Q: What is the target, and where does the binder sit?

A: The target is cgi121, a subunit of the EKC/KEOPS complex of Schizosaccharomyces pombe. A nanobody is modelled against a surface made mostly of helices and loops. The structures are computed, and every effect on binding described here comes from calculation rather than experiment.

Q: Here is the target sequence: MILPLFPETQVHVFVYENVSNCAAIHEQLISQNPIYDYAFLDAATILYKKQVYSAIIRALEDRRDEQMKTKTIHSEVILSLSPKTEISSAFRQFSMTKKSKNIVVVKIDSKLTEEEEFERLDKLVEGNRVEFSDEELQKLIDFKVLKKNYKLDPSTLENPLASILSSIALRGYS

And here is the starting nanobody: QVQLVESGGGLVQAGGSLRLSCAASGFTFEDYTMAWFRRAPGKEREFVAAITWEDDSTFYTDSVKGRFTISRDHAKNTVSLQMNSLRPEDTAVYYCAAASYDFGTPTQYDYWGQGTRVTVSA

The two are predicted to dock like this:
């Protein structure tokens, strides 16, 4: 997929459920293995496609403006999901952990088609691919975690999208 | 205010051992990943070992696996690095670092000690 504001940047997003090897993937990420150069998100923290796209756009804008705070564009996506500016807190809130069961995986700057990238990713992830859609994400979300991560109150819980997107867009200005 | 204070560095002959210690204060120690990084002369800071916030799992860079052991004492808020079978290429300033996530990249760690020097003579 190509975002209109970033016409030379190909992005792919995959969703996996029932992943059995998150601990092995996590070890490879700590080791900085370049084969694992993706953003691995815990699906329990992701309710909307727009949530992910807004974080991707924020990360790409920060790269364009030479304002990235992390080493890779994929780590910048993880930071960009958080309403906070502290890198470690964002990763603790949104990144896949060794105990995660469902994940959202983002590849930015892909030189591959979606099918080719999936074939590569599927060798790394032991789980079942599902559609990247609001319907599938809703099945995997943990609303208790979502409320904590974005400080949602009862007035926003029925339609939290605008509150979540504002948190992503306004990070550092609040 | 967060403080990380390393100790235990010094001069040692190749094949010898040293134990580094890092005293931590100013944060909820058990909720943080603790790590050791090192900077050799003329090189950038590199990851050595970490002990994770989640369950005290440990990770090591390949060059130290089997020789170094990271551990921590939650009661004393200290993290240690036992370094055995030391080699001249282990000569570096060793830094204690803390983050609420287990990164391998130094720019992603929130808190740093001043460093302790380890010199391994041939």
């Amino acid at each position: 997929m190509i975002l209109p504001l970033f016409p030379e940047t190909q992005v792919h997003v995959f969703v996996y459920e029932n992943v059995s090897n998150c601990a092995a993937i996590h070890e490879q990420l700590i080791s900085q293995n370049p084969i694992y150069d993706y953003a691995f998100l815990d699906a329990a923290t992701i309710l909307y496609k727009k949530q992910v796209y807004s974080a991707i756009i924020r990360a790409l804008e920060d790269r364009r403006d030479e304002q990235m705070k992390t080493k890779t564009i994929h780590s910048e996506v993880i930071l960009s999901l958080s309403p906070k500016t502290e890198i470690s807190s964002a990763f603790r809130q949104f990144s896949m952990t060794k105990k995660s069961k469902n994940i959202v995986v983002v590849k930015i700057d892909s030189k591959l088609t979606e099918e080719e990238e999936f074939e590569r990713l599927d060798k790394l992830v032991e789980g079942n691919r599902v559609e990247f859609s609001d319907e599938e994400l809703q099945k995997l979300i943990d609303f208790k975690v979502l409320k904590k991560n974005y400080k949602l109150d009862p007035s926003t819980l029925e339609n939290p999208l605008a509150s979540i997107l504002s948190s992503i867009a306004l990070r550092g200005y609040s | 205010q967060v403080q990380l204070v390393e100790s235990g560095g010094g001069l040692v002959q190749a094949g010898g051992s040293l134990r580094l210690s890092c005293a931590a204060s100013g944060f909820t120690f058990e909720d943080y990943t603790m790590a050791w990084f090192r900077r050799a002369p003329g090189k950038e800071r590199e990851f050595v070992a970490a002990i994770t916030w989640e369950d005290d799992s440990t990770f090591y860079t390949d060059s130290v696996k089997g020789r170094f052991t990271i551990s921590r004492d939650h009661a004393k808020n200290t993290v240690s690095l036992q370094m055995n079978s030391l080699r001249p290429e282990d000569t570096a300033v060793y830094y204690c670092a803390a983050a609420s996530y287990d990164f391998g990249t130094p720019t992603q760690y929130d808190y740093w000690g001043q460093g302790t020097r380890v010199t391994v003579s041939a």

What holds them together?

A: In the binder's CDR3, Y101 and F103 lie against the target between I87 and R92. In CDR2, F59 rests on the helix carrying target H26 and I30, while D55 and S57 engage target K98.

Q: The first round changes Y to W at position 101 and D to N at position 102, both in CDR3. What happens?

A: Predicted affinity decreases, so the starting design stays. Y101 originally touches target F91 and R92 and hydrogen-bonds to S95, while binder D102 bonds to target H26 and rests on I30. The variant cannot be placed reliably, and neither substitution can be blamed alone.

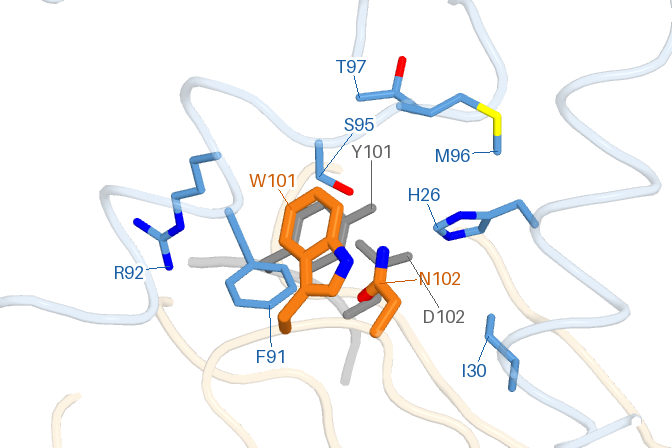
Y to W at position 101 and D to N at position 102, old side chains gray and new orange, with target residues including H26 and F91 in blue. Throughout, dashed lines are the polar contacts of just the one model drawn; only those that persist from model to model count as bonds in the text.

Q: What about F to R at position 27 in CDR1, E to S at position 54 in CDR2, and D to E at position 102?

A: The trio is predicted to boost binding greatly and becomes the best design so far. R27 and S54 make no lasting contact, and E102 only grazes target H26 and I30. The nanobody shifts, bringing framework F47 onto target S31, Y101 onto target I87 and F103 onto target H26, while hydrogen bonds to target R92 and S95 disappear. The new seating may explain the gain, but no substitution is isolated.

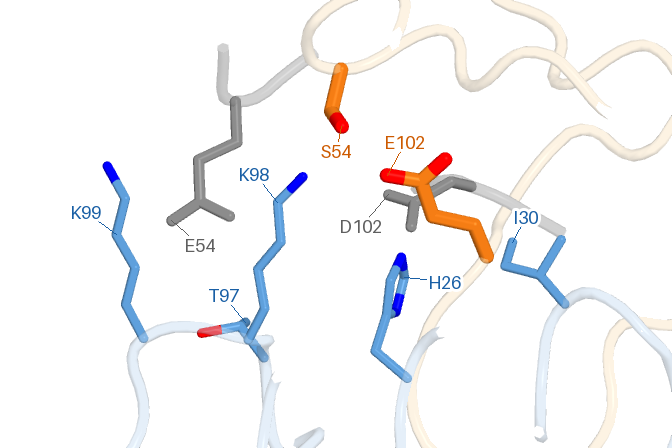
D to E at position 102 and E to S at position 54, with target H26, I30 and K98.

Q: Next come F to L at position 103 and T to L at position 105, in CDR3.

A: This pair comes out behind in the prediction and is dropped. F103's packing against target H26 and T97 gives way to a backbone hydrogen bond to S95. L105 keeps target S75 but exchanges A39 and H74 for F91, and binder Y101 leaves target I87 and F91. The leucines seem to rearrange the loop's packing unfavorably.

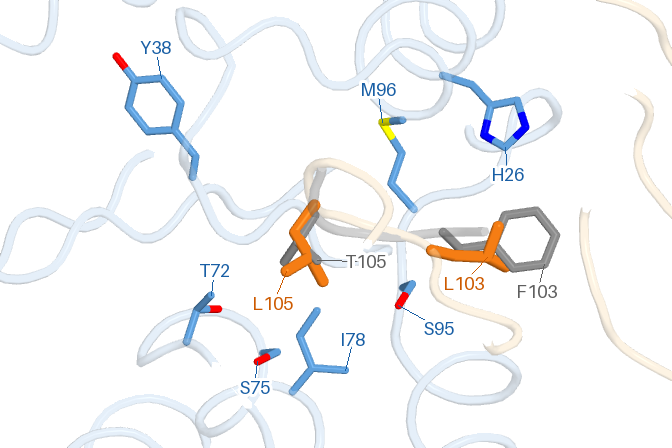
F to L at position 103 and T to L at position 105, with target H26, S75 and S95.

Q: And D to E at position 31 in CDR1, with E to D at position 102?

A: Predicted affinity increases, and both carry forward. Position 31 has no stable contact either way. D102 settles against target I30 and makes a backbone hydrogen bond with H26, residues the glutamate hardly reaches. The shorter acid plausibly fits this helix better, though it is not tested alone.

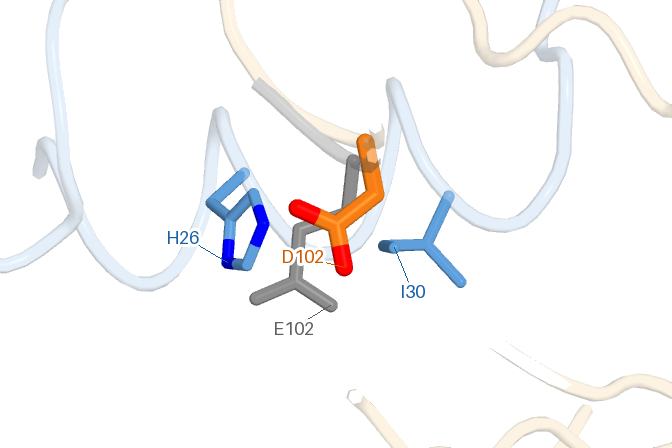
E to D at position 102, with target H26 and I30.

Q: How do F to M at position 103 and Q to E at position 108 fare in CDR3?

A: They are predicted to improve binding and are kept. The flexible methionine lies against target S95 instead of H26 and T97. E108 hydrogen-bonds to the backbone of target T72 as well as K71, and retains the bond to S75. A carboxylate suits backbone amides beside a lysine, which may contribute. Binder D102 also gains a hydrogen bond to target H26.

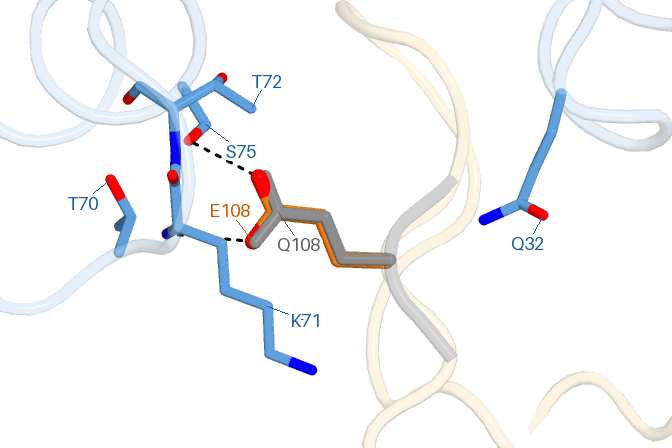
Q to E at position 108, with target K71, T72 and S75.

Q: What does S to D at position 57 do in CDR2?

A: Predicted affinity is essentially unchanged, so S57 stays. Its hydrogen bond to target K98 becomes a salt bridge in the variant. Binder D55 already pairs with that lysine, so a second acid may add little.

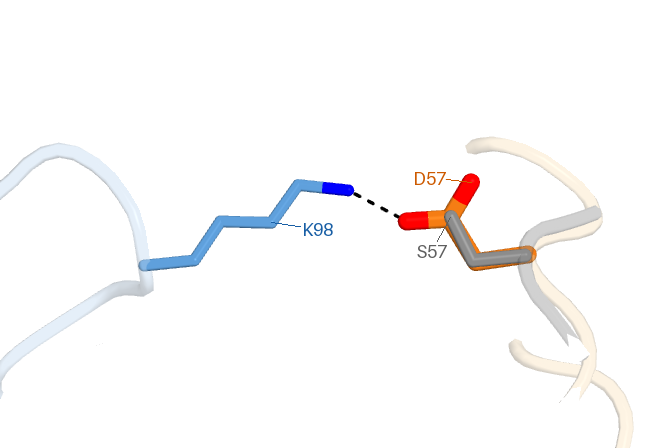
S to D at position 57, with target K98.

Q: Then Y to W at position 101 with T to V at position 107, in CDR3?

A: The prediction is about level, and neither is adopted. W101 keeps target F91 but trades I87 for S75. V107 preserves backbone bonds to target L29 and Q32, replacing threonine's hydroxyl bond with nonpolar contact on L29 and I30. Binder W53 loses target R92, so gains and losses may cancel.

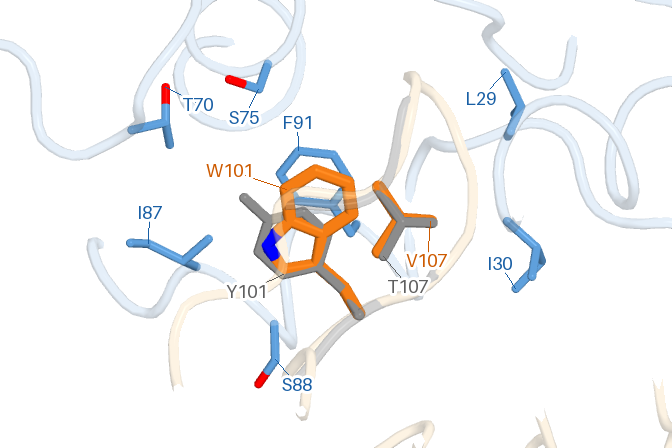
Y to W at position 101 and T to V at position 107, with target L29, I30, S75 and F91.

Q: What follows from G to D at position 104, in the middle of CDR3?

A: It is predicted to impair binding severely and is discarded. G104 makes a backbone-to-backbone hydrogen bond with target F40, whereas the variant has no dependable placement. Such a close approach to a strand probably leaves no room for a side chain.

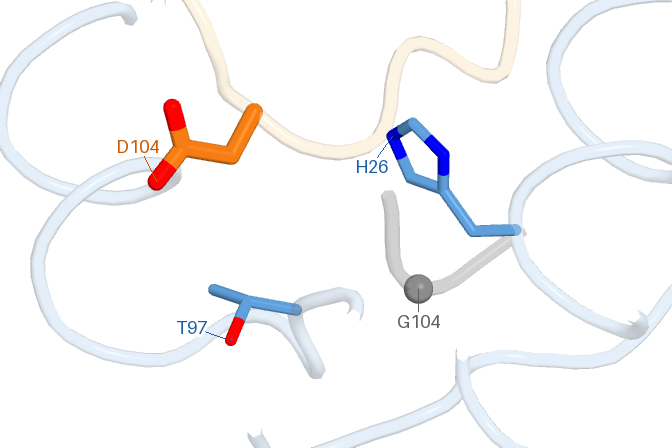
G to D at position 104, with the old binder overlaid on the new pose and target H26 and T97 drawn.

Q: And S to E at position 54, together with Y to W at position 101?

A: The pair comes out slightly ahead in the prediction and is retained. E54 finds no steady partner. W101 covers target S88 and F91, where tyrosine covers I87 and F91, and the backbones of binder E31 and S100 gain bonds to target R92. Those may help, but tryptophan's mixed showing suggests that context matters.

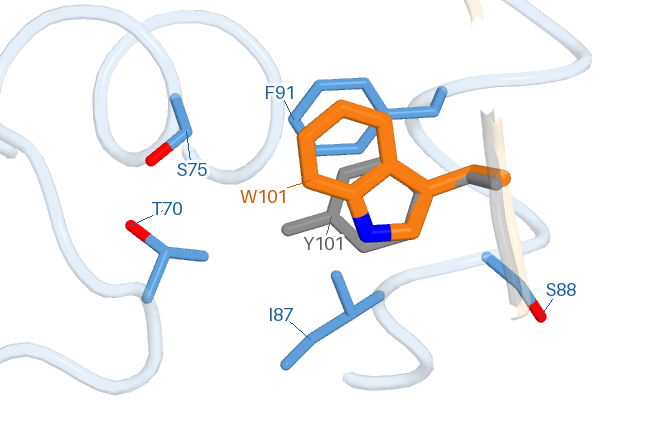
Y to W at position 101, with target I87, S88 and F91.

Q: The next round combines T to V at position 52 in CDR2 with S to W at position 100, G to W at position 104 and P to D at position 106 in CDR3.

A: Predicted affinity decreases sharply, and all are dropped. No trustworthy pose remains. Beforehand, T52 merely brushes the target, S100 bonds to target R92, and P106 nestles against target L29, Y36 and D37. Replacing G104 is again a likely cause, though the other substitutions could also hurt.

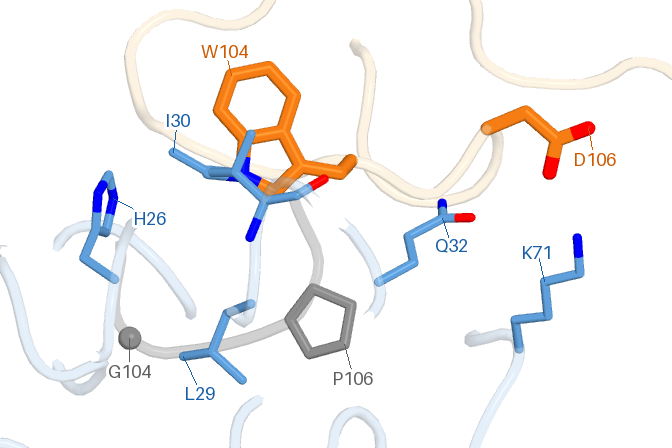
G to W at position 104 and P to D at position 106, with the old binder overlaid on the new pose and target H26, L29 and Q32 drawn.

Q: What about W to D at position 53 in CDR2, plus T to H at position 105, P to F at position 106 and D to W at position 110 in CDR3?

A: The set is predicted to diminish binding greatly, so the best design so far stands. D53 loses tryptophan's contact with target R92, and both backbone bonds to that arginine vanish. W110 touches target T70 and K71 but forfeits the K71 salt bridge. H105 adds hydrogen bonds around target D37, and F106 spreads onto target N33 and P34, yet these contacts apparently cannot compensate.

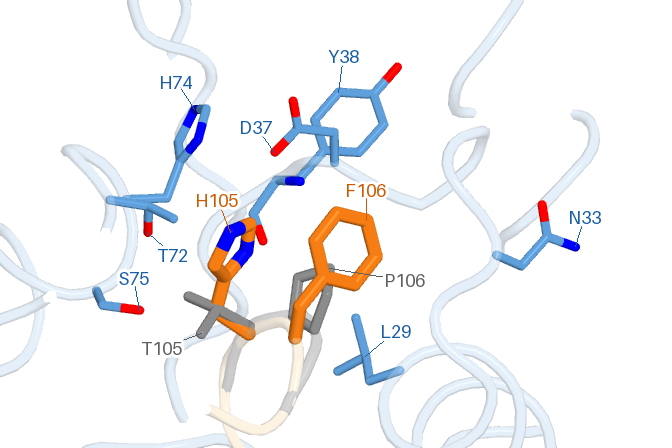
T to H at position 105 and P to F at position 106, with target L29, N33, D37 and T72.

Q: Now take R to F at position 27, E to S at position 30, D to G at position 55, S to D at position 57 and T to V at position 107, spanning all three CDRs.

A: Predicted affinity increases slightly, and the set carries forward. Binder positions 27 and 30 have no stable contacts. D57 takes over the salt bridge to target K98 from D55, V107 adds packing on target L29 and I30, and binder D110 loses its bridge to target K71. D57 and V107 both appear in earlier neutral rounds, so the source of the gain is unclear.

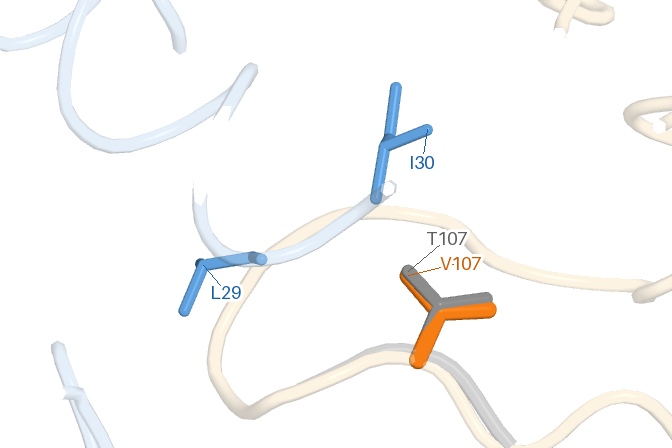
T to V at position 107, with target L29 and I30.

Q: How about W to Y at position 53, W to Y at position 101 and M to W at position 103?

A: Predicted binding holds about steady, and none is kept. Y53 still meets target R92, and Y101 still covers target S88 and F91, suggesting that either ring serves. M103, by now against target H26 and T97, gives way to a tryptophan that also reaches C22, M96 and K98, without evident benefit.

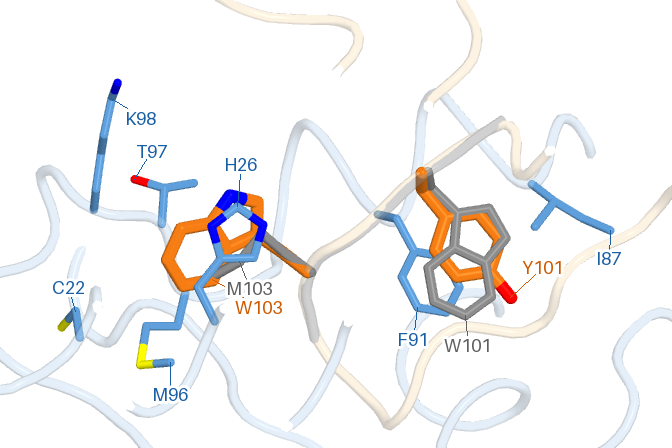
M to W at position 103 and W to Y at position 101, with target C22, H26, F91 and T97.

Q: And M to H at position 103 alone?

A: It roughly ties in the prediction, so methionine remains. Histidine leaves target H26 and T97 for R92 and S95 and bonds to the F91 backbone, apparently an even trade.

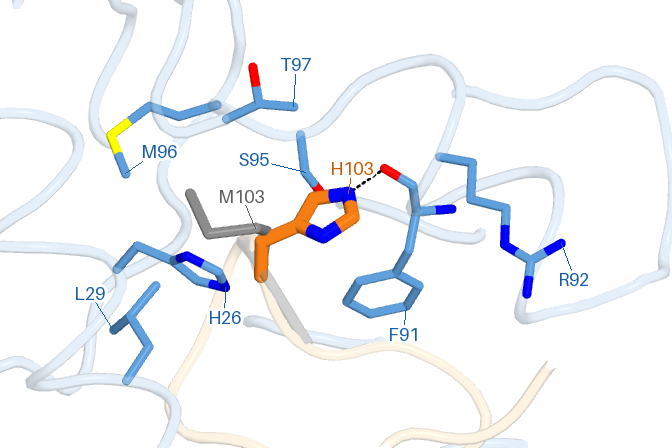
M to H at position 103, with target H26, F91, R92 and S95.

Q: What does Y to V at position 109 do, late in CDR3?

A: It is predicted to impair binding, and tyrosine stays. Y109 hydrogen-bonds to the backbone of target I30 and leans on Q32. Valine lacks the hydroxyl and the reach, making a backbone bond to target K71 instead. Binder V107 also loses its packing on target L29, suggesting a looser hold on that helix.

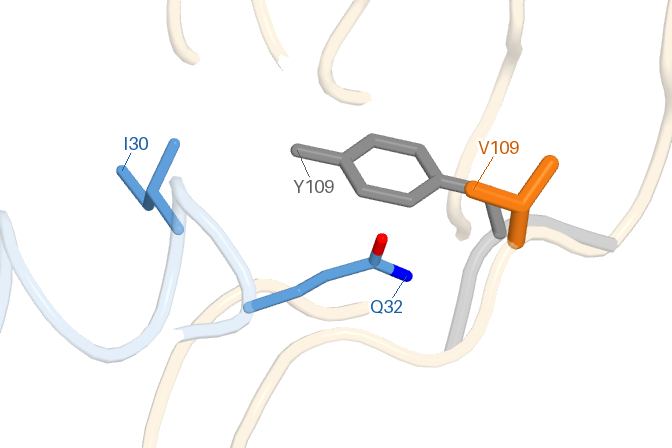
Y to V at position 109, with target I30 and Q32.

Q: Which design is best overall?

A: The one from round twelve, with predicted binding far better than the start and a confidently modelled interface: QVQLVESGGGLVQAGGSLRLSCAASGFTFSEYTMAWFRRAPGKEREFVAAITWEGDDTFYTDSVKGRFTISRDHAKNTVSLQMNSLRPEDTAVYYCAAASWDMGTPVEYDYWGQGTRVTVSA

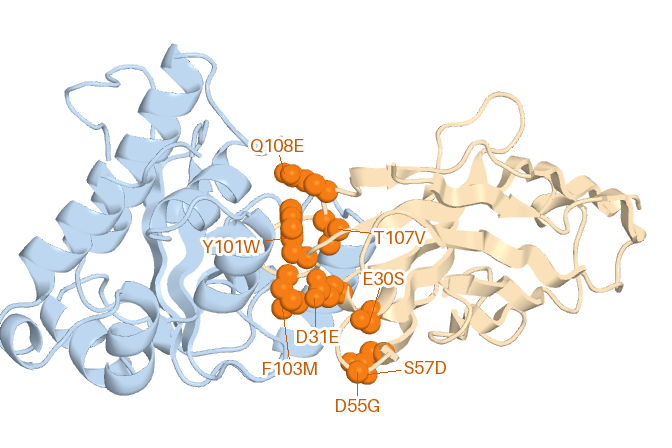
The final complex, target pale blue and binder pale orange, with side chains that differ from the start as orange spheres.

Q: So what does this target want from a binder?

A: The predictions favor a closely fitted CDR3: glycine at 104 against target F40, compact T105 and P106, and threonine or valine at 107 beside target L29. They favor tyrosine at 109 and, less certainly, aspartate at 102 by target H26 and glutamate at 108 by target K71. Either tyrosine or tryptophan serves at 101 against target F91 and at 53 against target R92, while 103 accepts methionine or a ring. One CDR2 acid appears sufficient for target K98. Above all, the predictions argue against a side chain at 104. They also discourage trimming Y109 to valine and, from combined substitutions only, enlarging 105 and 106 or removing the ring at 53.